# Design review: a nanobody against Yersinia pestis YPDSF_1971

The target is YPDSF_1971, a UPF0304 protein from Yersinia pestis. The nanobody's site spans helices and adjoining loops, with a mix of aromatic, aliphatic and charged side chains.

Target sequence: MDMTNAQRLILSNQYKMMTMLDPENAERYRRQQTIVERGFGLQMRELDRDFGEMSEDTCRTIINIMEMHHALQVSWGNLKEKQDLDERRISFLGFDAATESRYLSYVRFMVNTEGRYTHFDSGTHGFNSQTPMWDKYQRMLAIWQSCPRQYHLSAVEISQIINA

Starting nanobody: QVQLVESGGGLVQPGGSLRLSCAASGFKIRDYPMTWVRQAPGKGPEWIADIGLFGYSRRDDSTKGRFTISRDNAKNTLYLQMTSLKPEDTALYYCTALGVDKKKKNKAKEYRGPGTQVTVSS

Every structure and outcome here comes from computation, not laboratory measurement. Numbering is sequential along each chain and follows no antibody scheme. Each candidate is built on and compared with the reference, the best design so far.

At the start, CDR1 meets target R116. CDR2 reaches from target I63, E67 and Y117 to W144, Q150 and Y151, while CDR3 lies along the target helix carrying V74 and G77.

## The three CDRs across the site

Y56R in CDR2 leaves predicted binding about the same. Like tyrosine, arginine rests against target W144 and hydrogen-bonds to Q150, so a long chain with a polar tip appears able to replace the ring.

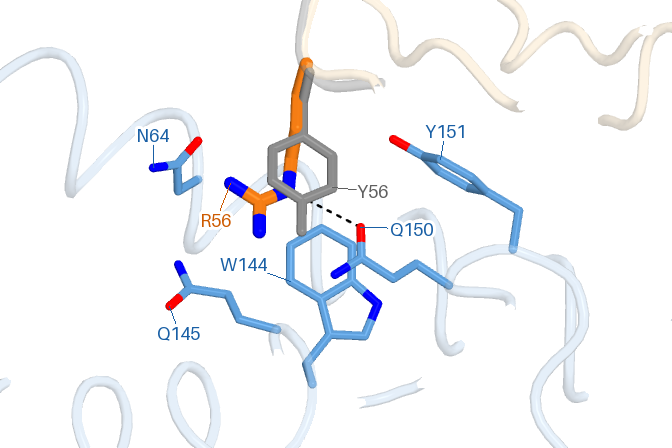
Y56R near target W144, Q145 and Q150, with the old side chain gray, the new one orange and target residues blue. Each close-up shows one of several predicted models, with close polar atoms joined by dashes; the description keeps to bonds found in a majority of the models.

A108T in CDR3 has a neutral predicted effect. Threonine stays against target G77 and N78 and reaches V74, but the backbone hydrogen bond to G77 disappears. The gain and loss may cancel.

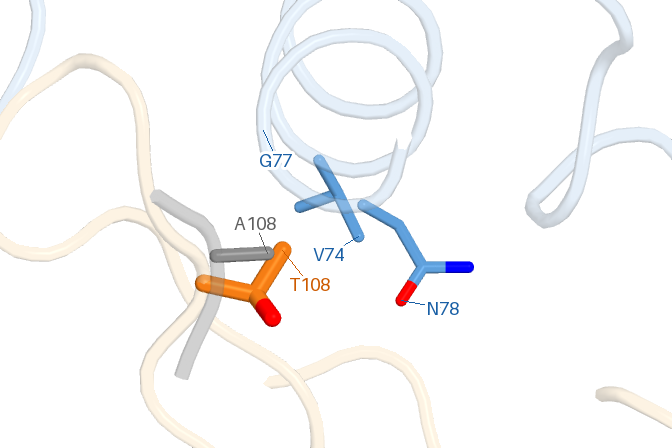
A108T beside target V74, G77 and N78.

With D31S in CDR1, predicted affinity falls sharply. Aspartate forms a salt bridge with target R116, whereas serine only grazes target H70. Neighboring binder R30 also loses contacts with target E114 and R116, suggesting that the acid helps seat this loop.

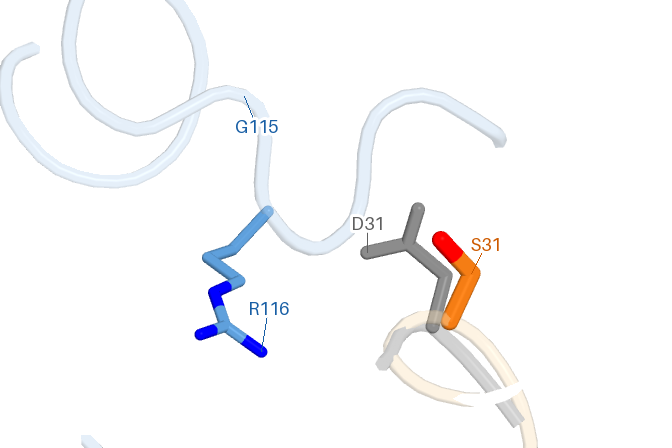
D31S with target G115 and R116.

R58K in CDR2 is predicted to boost binding. Arginine sits loosely here, while lysine hydrogen-bonds to the backbone of target Q145 and C147 and lies against Q150. Its compact ammonium group probably fits among the carbonyls better than a broad guanidinium. This candidate becomes the reference.

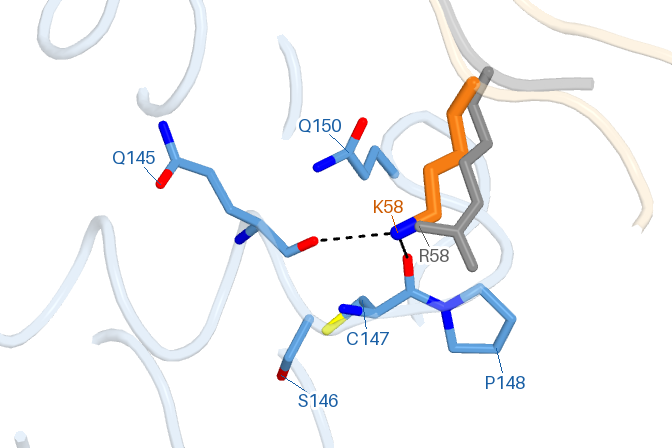
R58K beside target Q145, C147 and Q150.

A108V makes no appreciable difference to predicted affinity. Like threonine, valine adds contact with target V74 and gives up the backbone bond to G77. Binder K105 also loses its salt bridge to target E87.

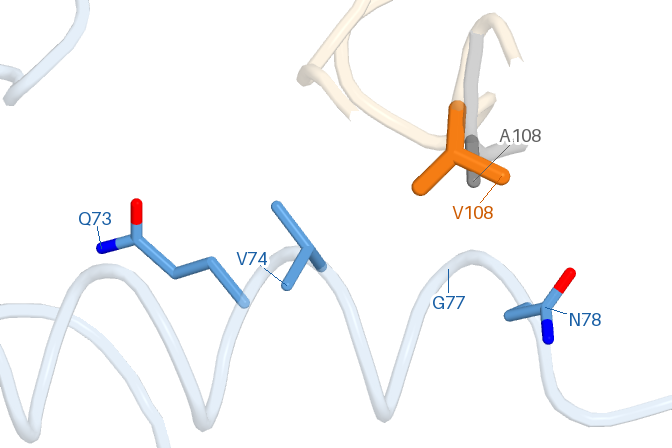
A108V near target V74, G77 and N78.

Y56R, now alongside binder K58, is again neutral in the calculation. Contact with target W144 and the hydrogen bond to Q150 both survive, which may matter more than the salt bridges lost at target R149 and E87.

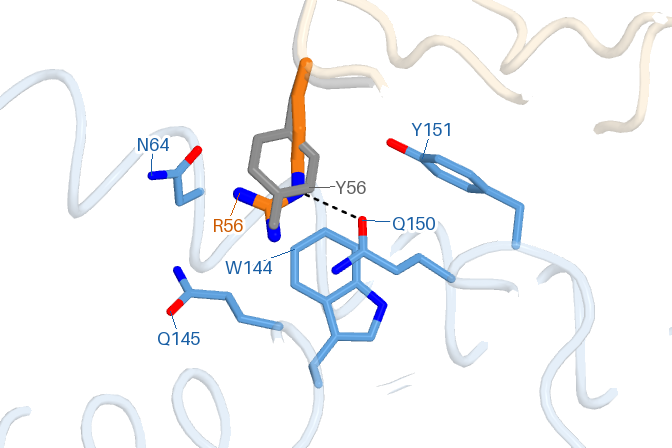
Y56R with target N64, W144 and Q150.

## CDR2 and its neighboring loops

Combining P33A, F54M and Y56R makes predicted binding stronger. In CDR1, alanine keeps proline's contact with target Y151 but leaves H70. Methionine occupies phenylalanine's place among target I63, M110, R116 and Y117, and arginine preserves the contacts with target W144 and Q150.

Backbone hydrogen bonds appear from binder L53 to target R116 and from binder L98 to target H70, although binder D31 and D50 lose their salt bridges. More flexible residues may let the loops settle, but no single mutation can take the credit. All three enter the reference.

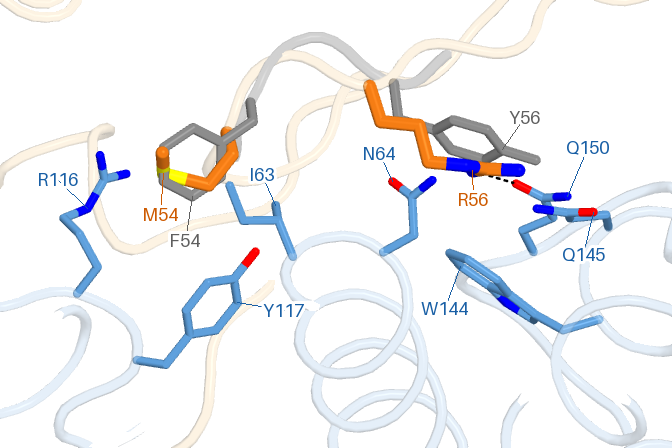
F54M and Y56R among target I63, R116, Y117, W144 and Q150.

L53R is strongly disfavored by the calculation. Arginine retains leucine's contacts with target E67, H70 and Y117 and even adds hydrogen bonds to H70 and H119. The cost of partly burying a charge may outweigh them, and binder L98 loses its backbone bond to target H70.

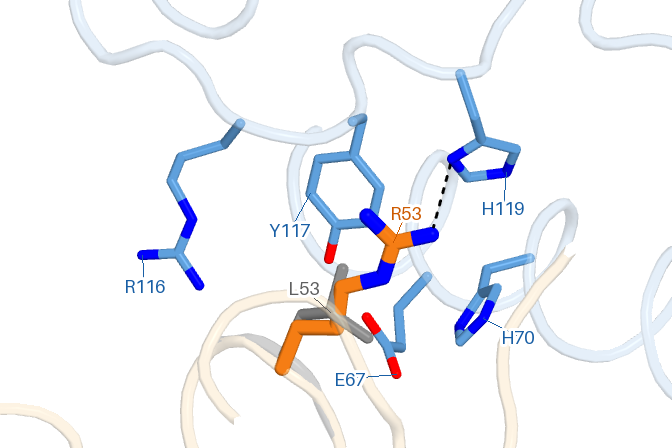
L53R among target E67, H70, Y117 and H119.

Predicted affinity holds steady with R56L. Leucine gives up the hydrogen bond to target Q150 but stays on W144 and touches N64, suggesting that the bond is dispensable.

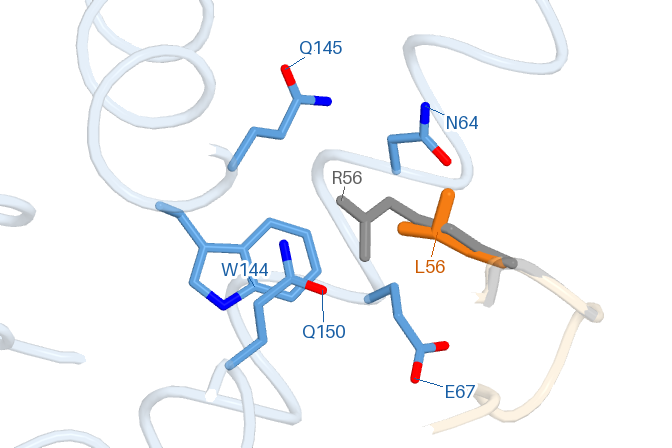
R56L near target N64, W144 and Q150.

For R56I, the predicted effect is negative. Isoleucine loses both target W144 and Q150 and meets I63 instead. Tyrosine, arginine and leucine all reach the tryptophan, so branching close to the backbone may steer isoleucine away from a useful contact.

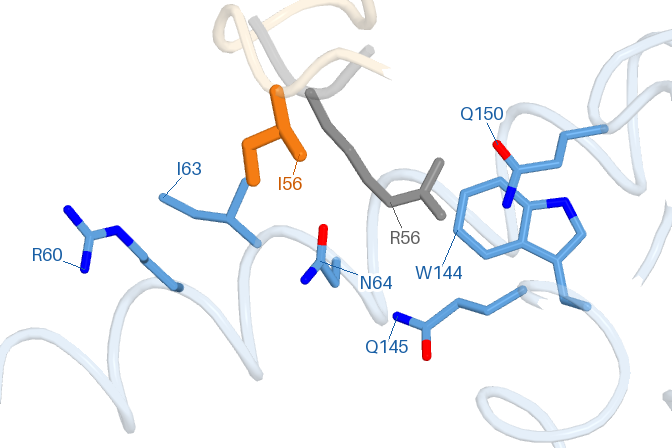
R56I with target I63, W144 and Q150.

Together, R56L, K105H and A108E are predicted to diminish binding. Leucine keeps target W144, but histidine loses lysine's contact with target E87, and glutamate brings a negative charge near that same acid. Binder N106 also lets go of target W76 and K82. Since R56L alone is neutral, the CDR3 mutations are the likelier cause.

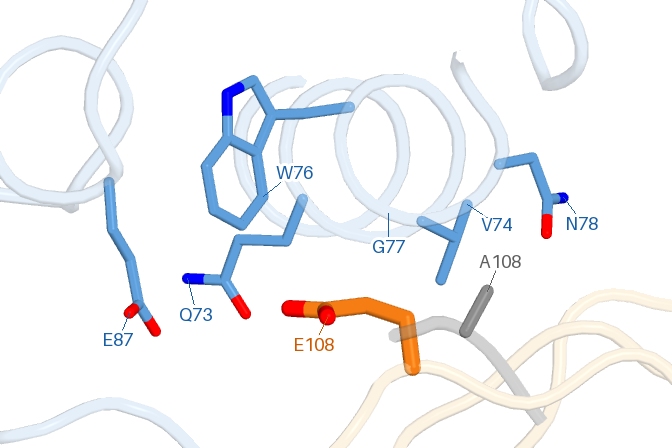
A108E near target V74, W76, G77 and E87.

A candidate carrying G52K, K105Y and E110N has much weaker predicted binding. Where glycine makes little contact, lysine presses against target E67 and W144 and bonds to Q150, while binder R56 loses target W144 and binder D50 loses target Y151. The new tyrosine lies on target E87 and D121, and the asparagine bonds to target N78. Crowding in CDR2 is plausible, though the three effects cannot be separated.

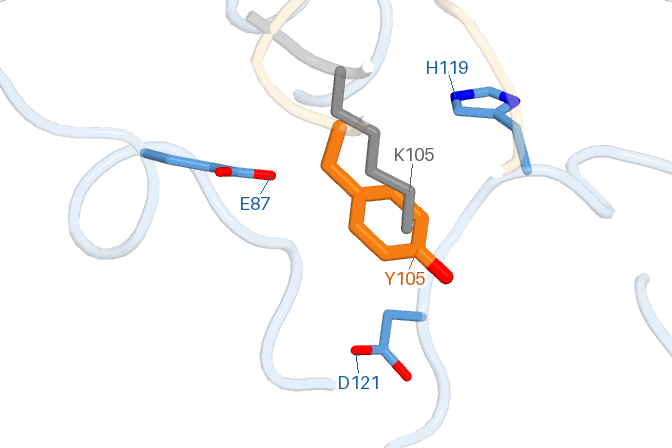
K105Y beside target E87, H119 and D121.

## CDR3 along the target helix

K102P, N106T and A108V together leave predicted affinity essentially unchanged. Proline drops lysine's contact with target H119, threonine drops asparagine's contacts with target W76 and K82, and valine remains on target V74 and G77. This stretch of CDR3 seems tolerant, although new contacts between binder R56 and target N64 could be compensating.

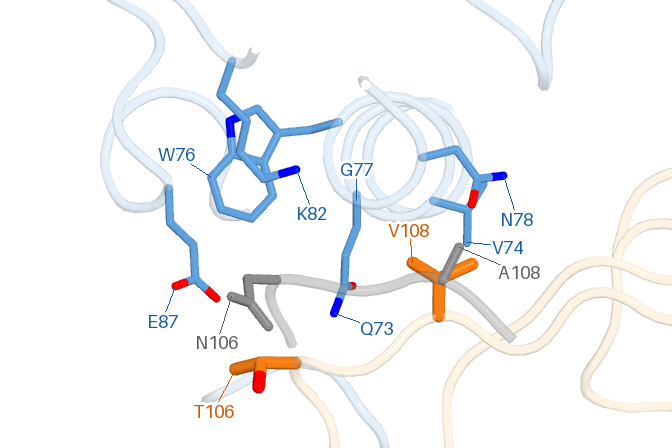
A108V and N106T with target V74, W76, G77 and K82.

L98H has a slightly positive predicted effect. The backbone hydrogen bond to target H70 persists, while the side chain trades target H152 for V74 and Y151. Binder E110 also gains a hydrogen bond to target N78. A flat, polar ring may suit this partly aromatic surface a little better, and the mutation joins the reference.

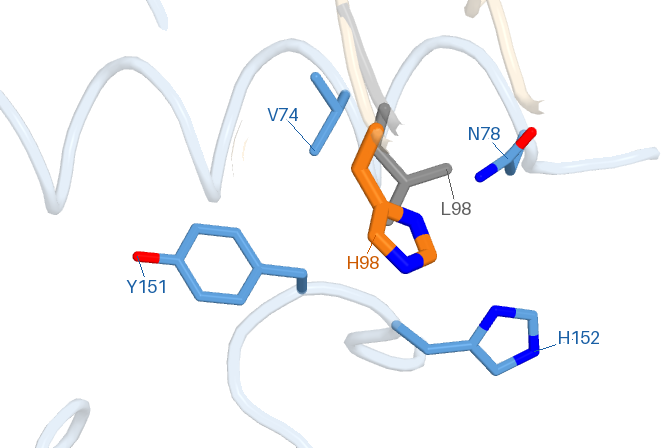
L98H among target V74, N78, Y151 and H152.

On this reference, the calculation is again indifferent to A108V. Alanine already touches target V74 and G77, and the larger valine finds no further partner.

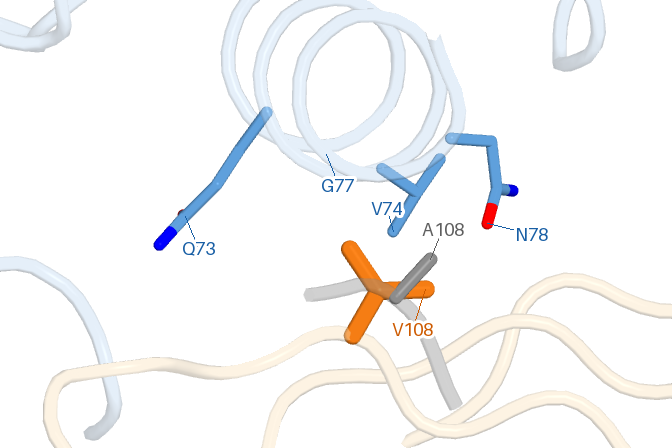
A108V alongside target Q73, V74 and G77.

N106K barely moves predicted binding. Lysine stays against target W76 but lacks the backbone hydrogen bond to K82, which therefore seems to contribute little.

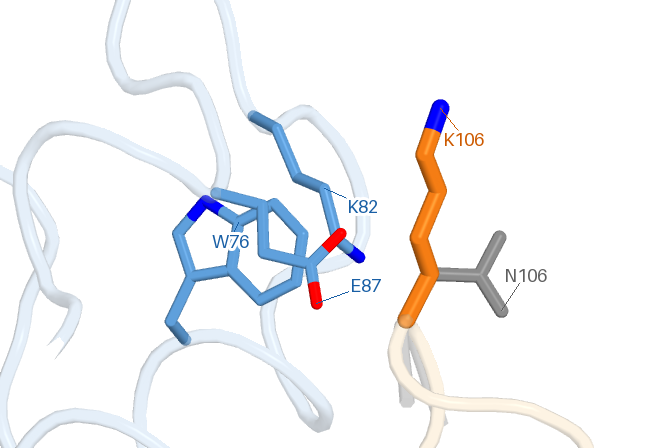
N106K near target W76, K82 and E87.

## Around target R116, H70 and E67

Predicted affinity falls when R30E, K58S and V100L are combined. Glutamate keeps the backbone bond to target R116 but loses arginine's packing there and its bond to target G115. Serine lacks lysine's hydrogen bonds to target Q145 and C147, while leucine adds target H70 to valine's contacts. Given the earlier gain from R58K, losing that lysine is a reasonable suspect, but it is not tested alone here.

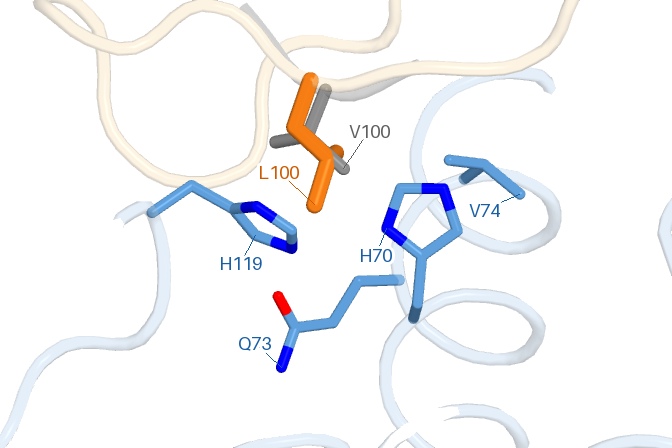
V100L among target H70, Q73, V74 and H119.

R30Q is neither favored nor disfavored by the calculation. Like glutamate, glutamine retains only the backbone bond to target R116, so the arginine side chain appears unnecessary.

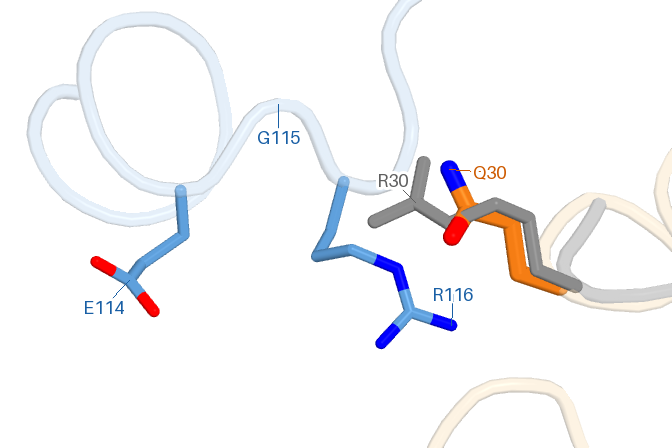
R30Q beside target E114, G115 and R116.

G52I is predicted to diminish binding greatly. Isoleucine sits against target E67 and Y151, which glycine only brushes. Binder D50 loses target Y151 and binder M54 loses target R116, even as the salt bridge from binder D31 returns. As with lysine at this position, added bulk probably displaces the neighbors.

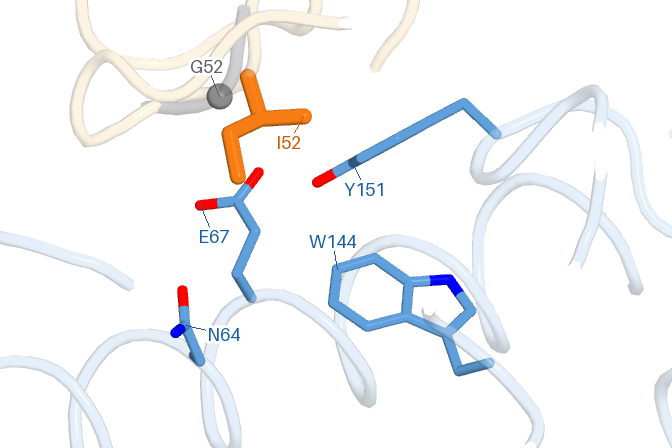
G52I among target E67, W144 and Y151.

## The whole interface

The best design carries P33A, F54M, Y56R, R58K and L98H. Its predicted binding is far stronger than that of the starting nanobody, and its interface is modelled with confidence.

Final nanobody: QVQLVESGGGLVQPGGSLRLSCAASGFKIRDYAMTWVRQAPGKGPEWIADIGLMGRSKRDDSTKGRFTISRDNAKNTLYLQMTSLKPEDTALYYCTAHGVDKKKKNKAKEYRGPGTQVTVSS

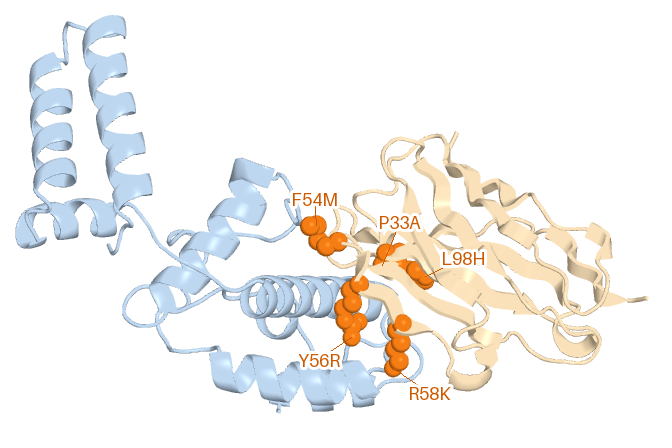
The final complex, with the target pale blue, the binder pale orange and side chains that differ from the start as orange spheres.

The predictions favor a closely fitted CDR2. That means glycine at binder position 52, leucine at 53 against target E67, H70 and Y117, and a hydrophobic residue at 54 against target I63 and M110. Binder position 56 accepts varied chemistry provided it reaches target W144, and lysine at 58 suits the backbone carbonyls of target Q145 and C147.

In CDR1, the predictions favor aspartate over serine at 31, although its salt bridge is absent from the best design and may not be the whole explanation. In CDR3, histidine at 98 offers a small predicted advantage. Binder positions 30, 106 and 108 tolerate glutamine, lysine and small uncharged residues, respectively, without predicted gain.

The changes to avoid in the binder are bulk at 52, arginine at 53 and isoleucine at 56. With less certainty, the predictions also argue against placing an acid at 108 while removing the lysine near target E87. Extra contacts alone are a poor guide on this surface, since several of the most disfavored candidates add them while disturbing those of their neighbors.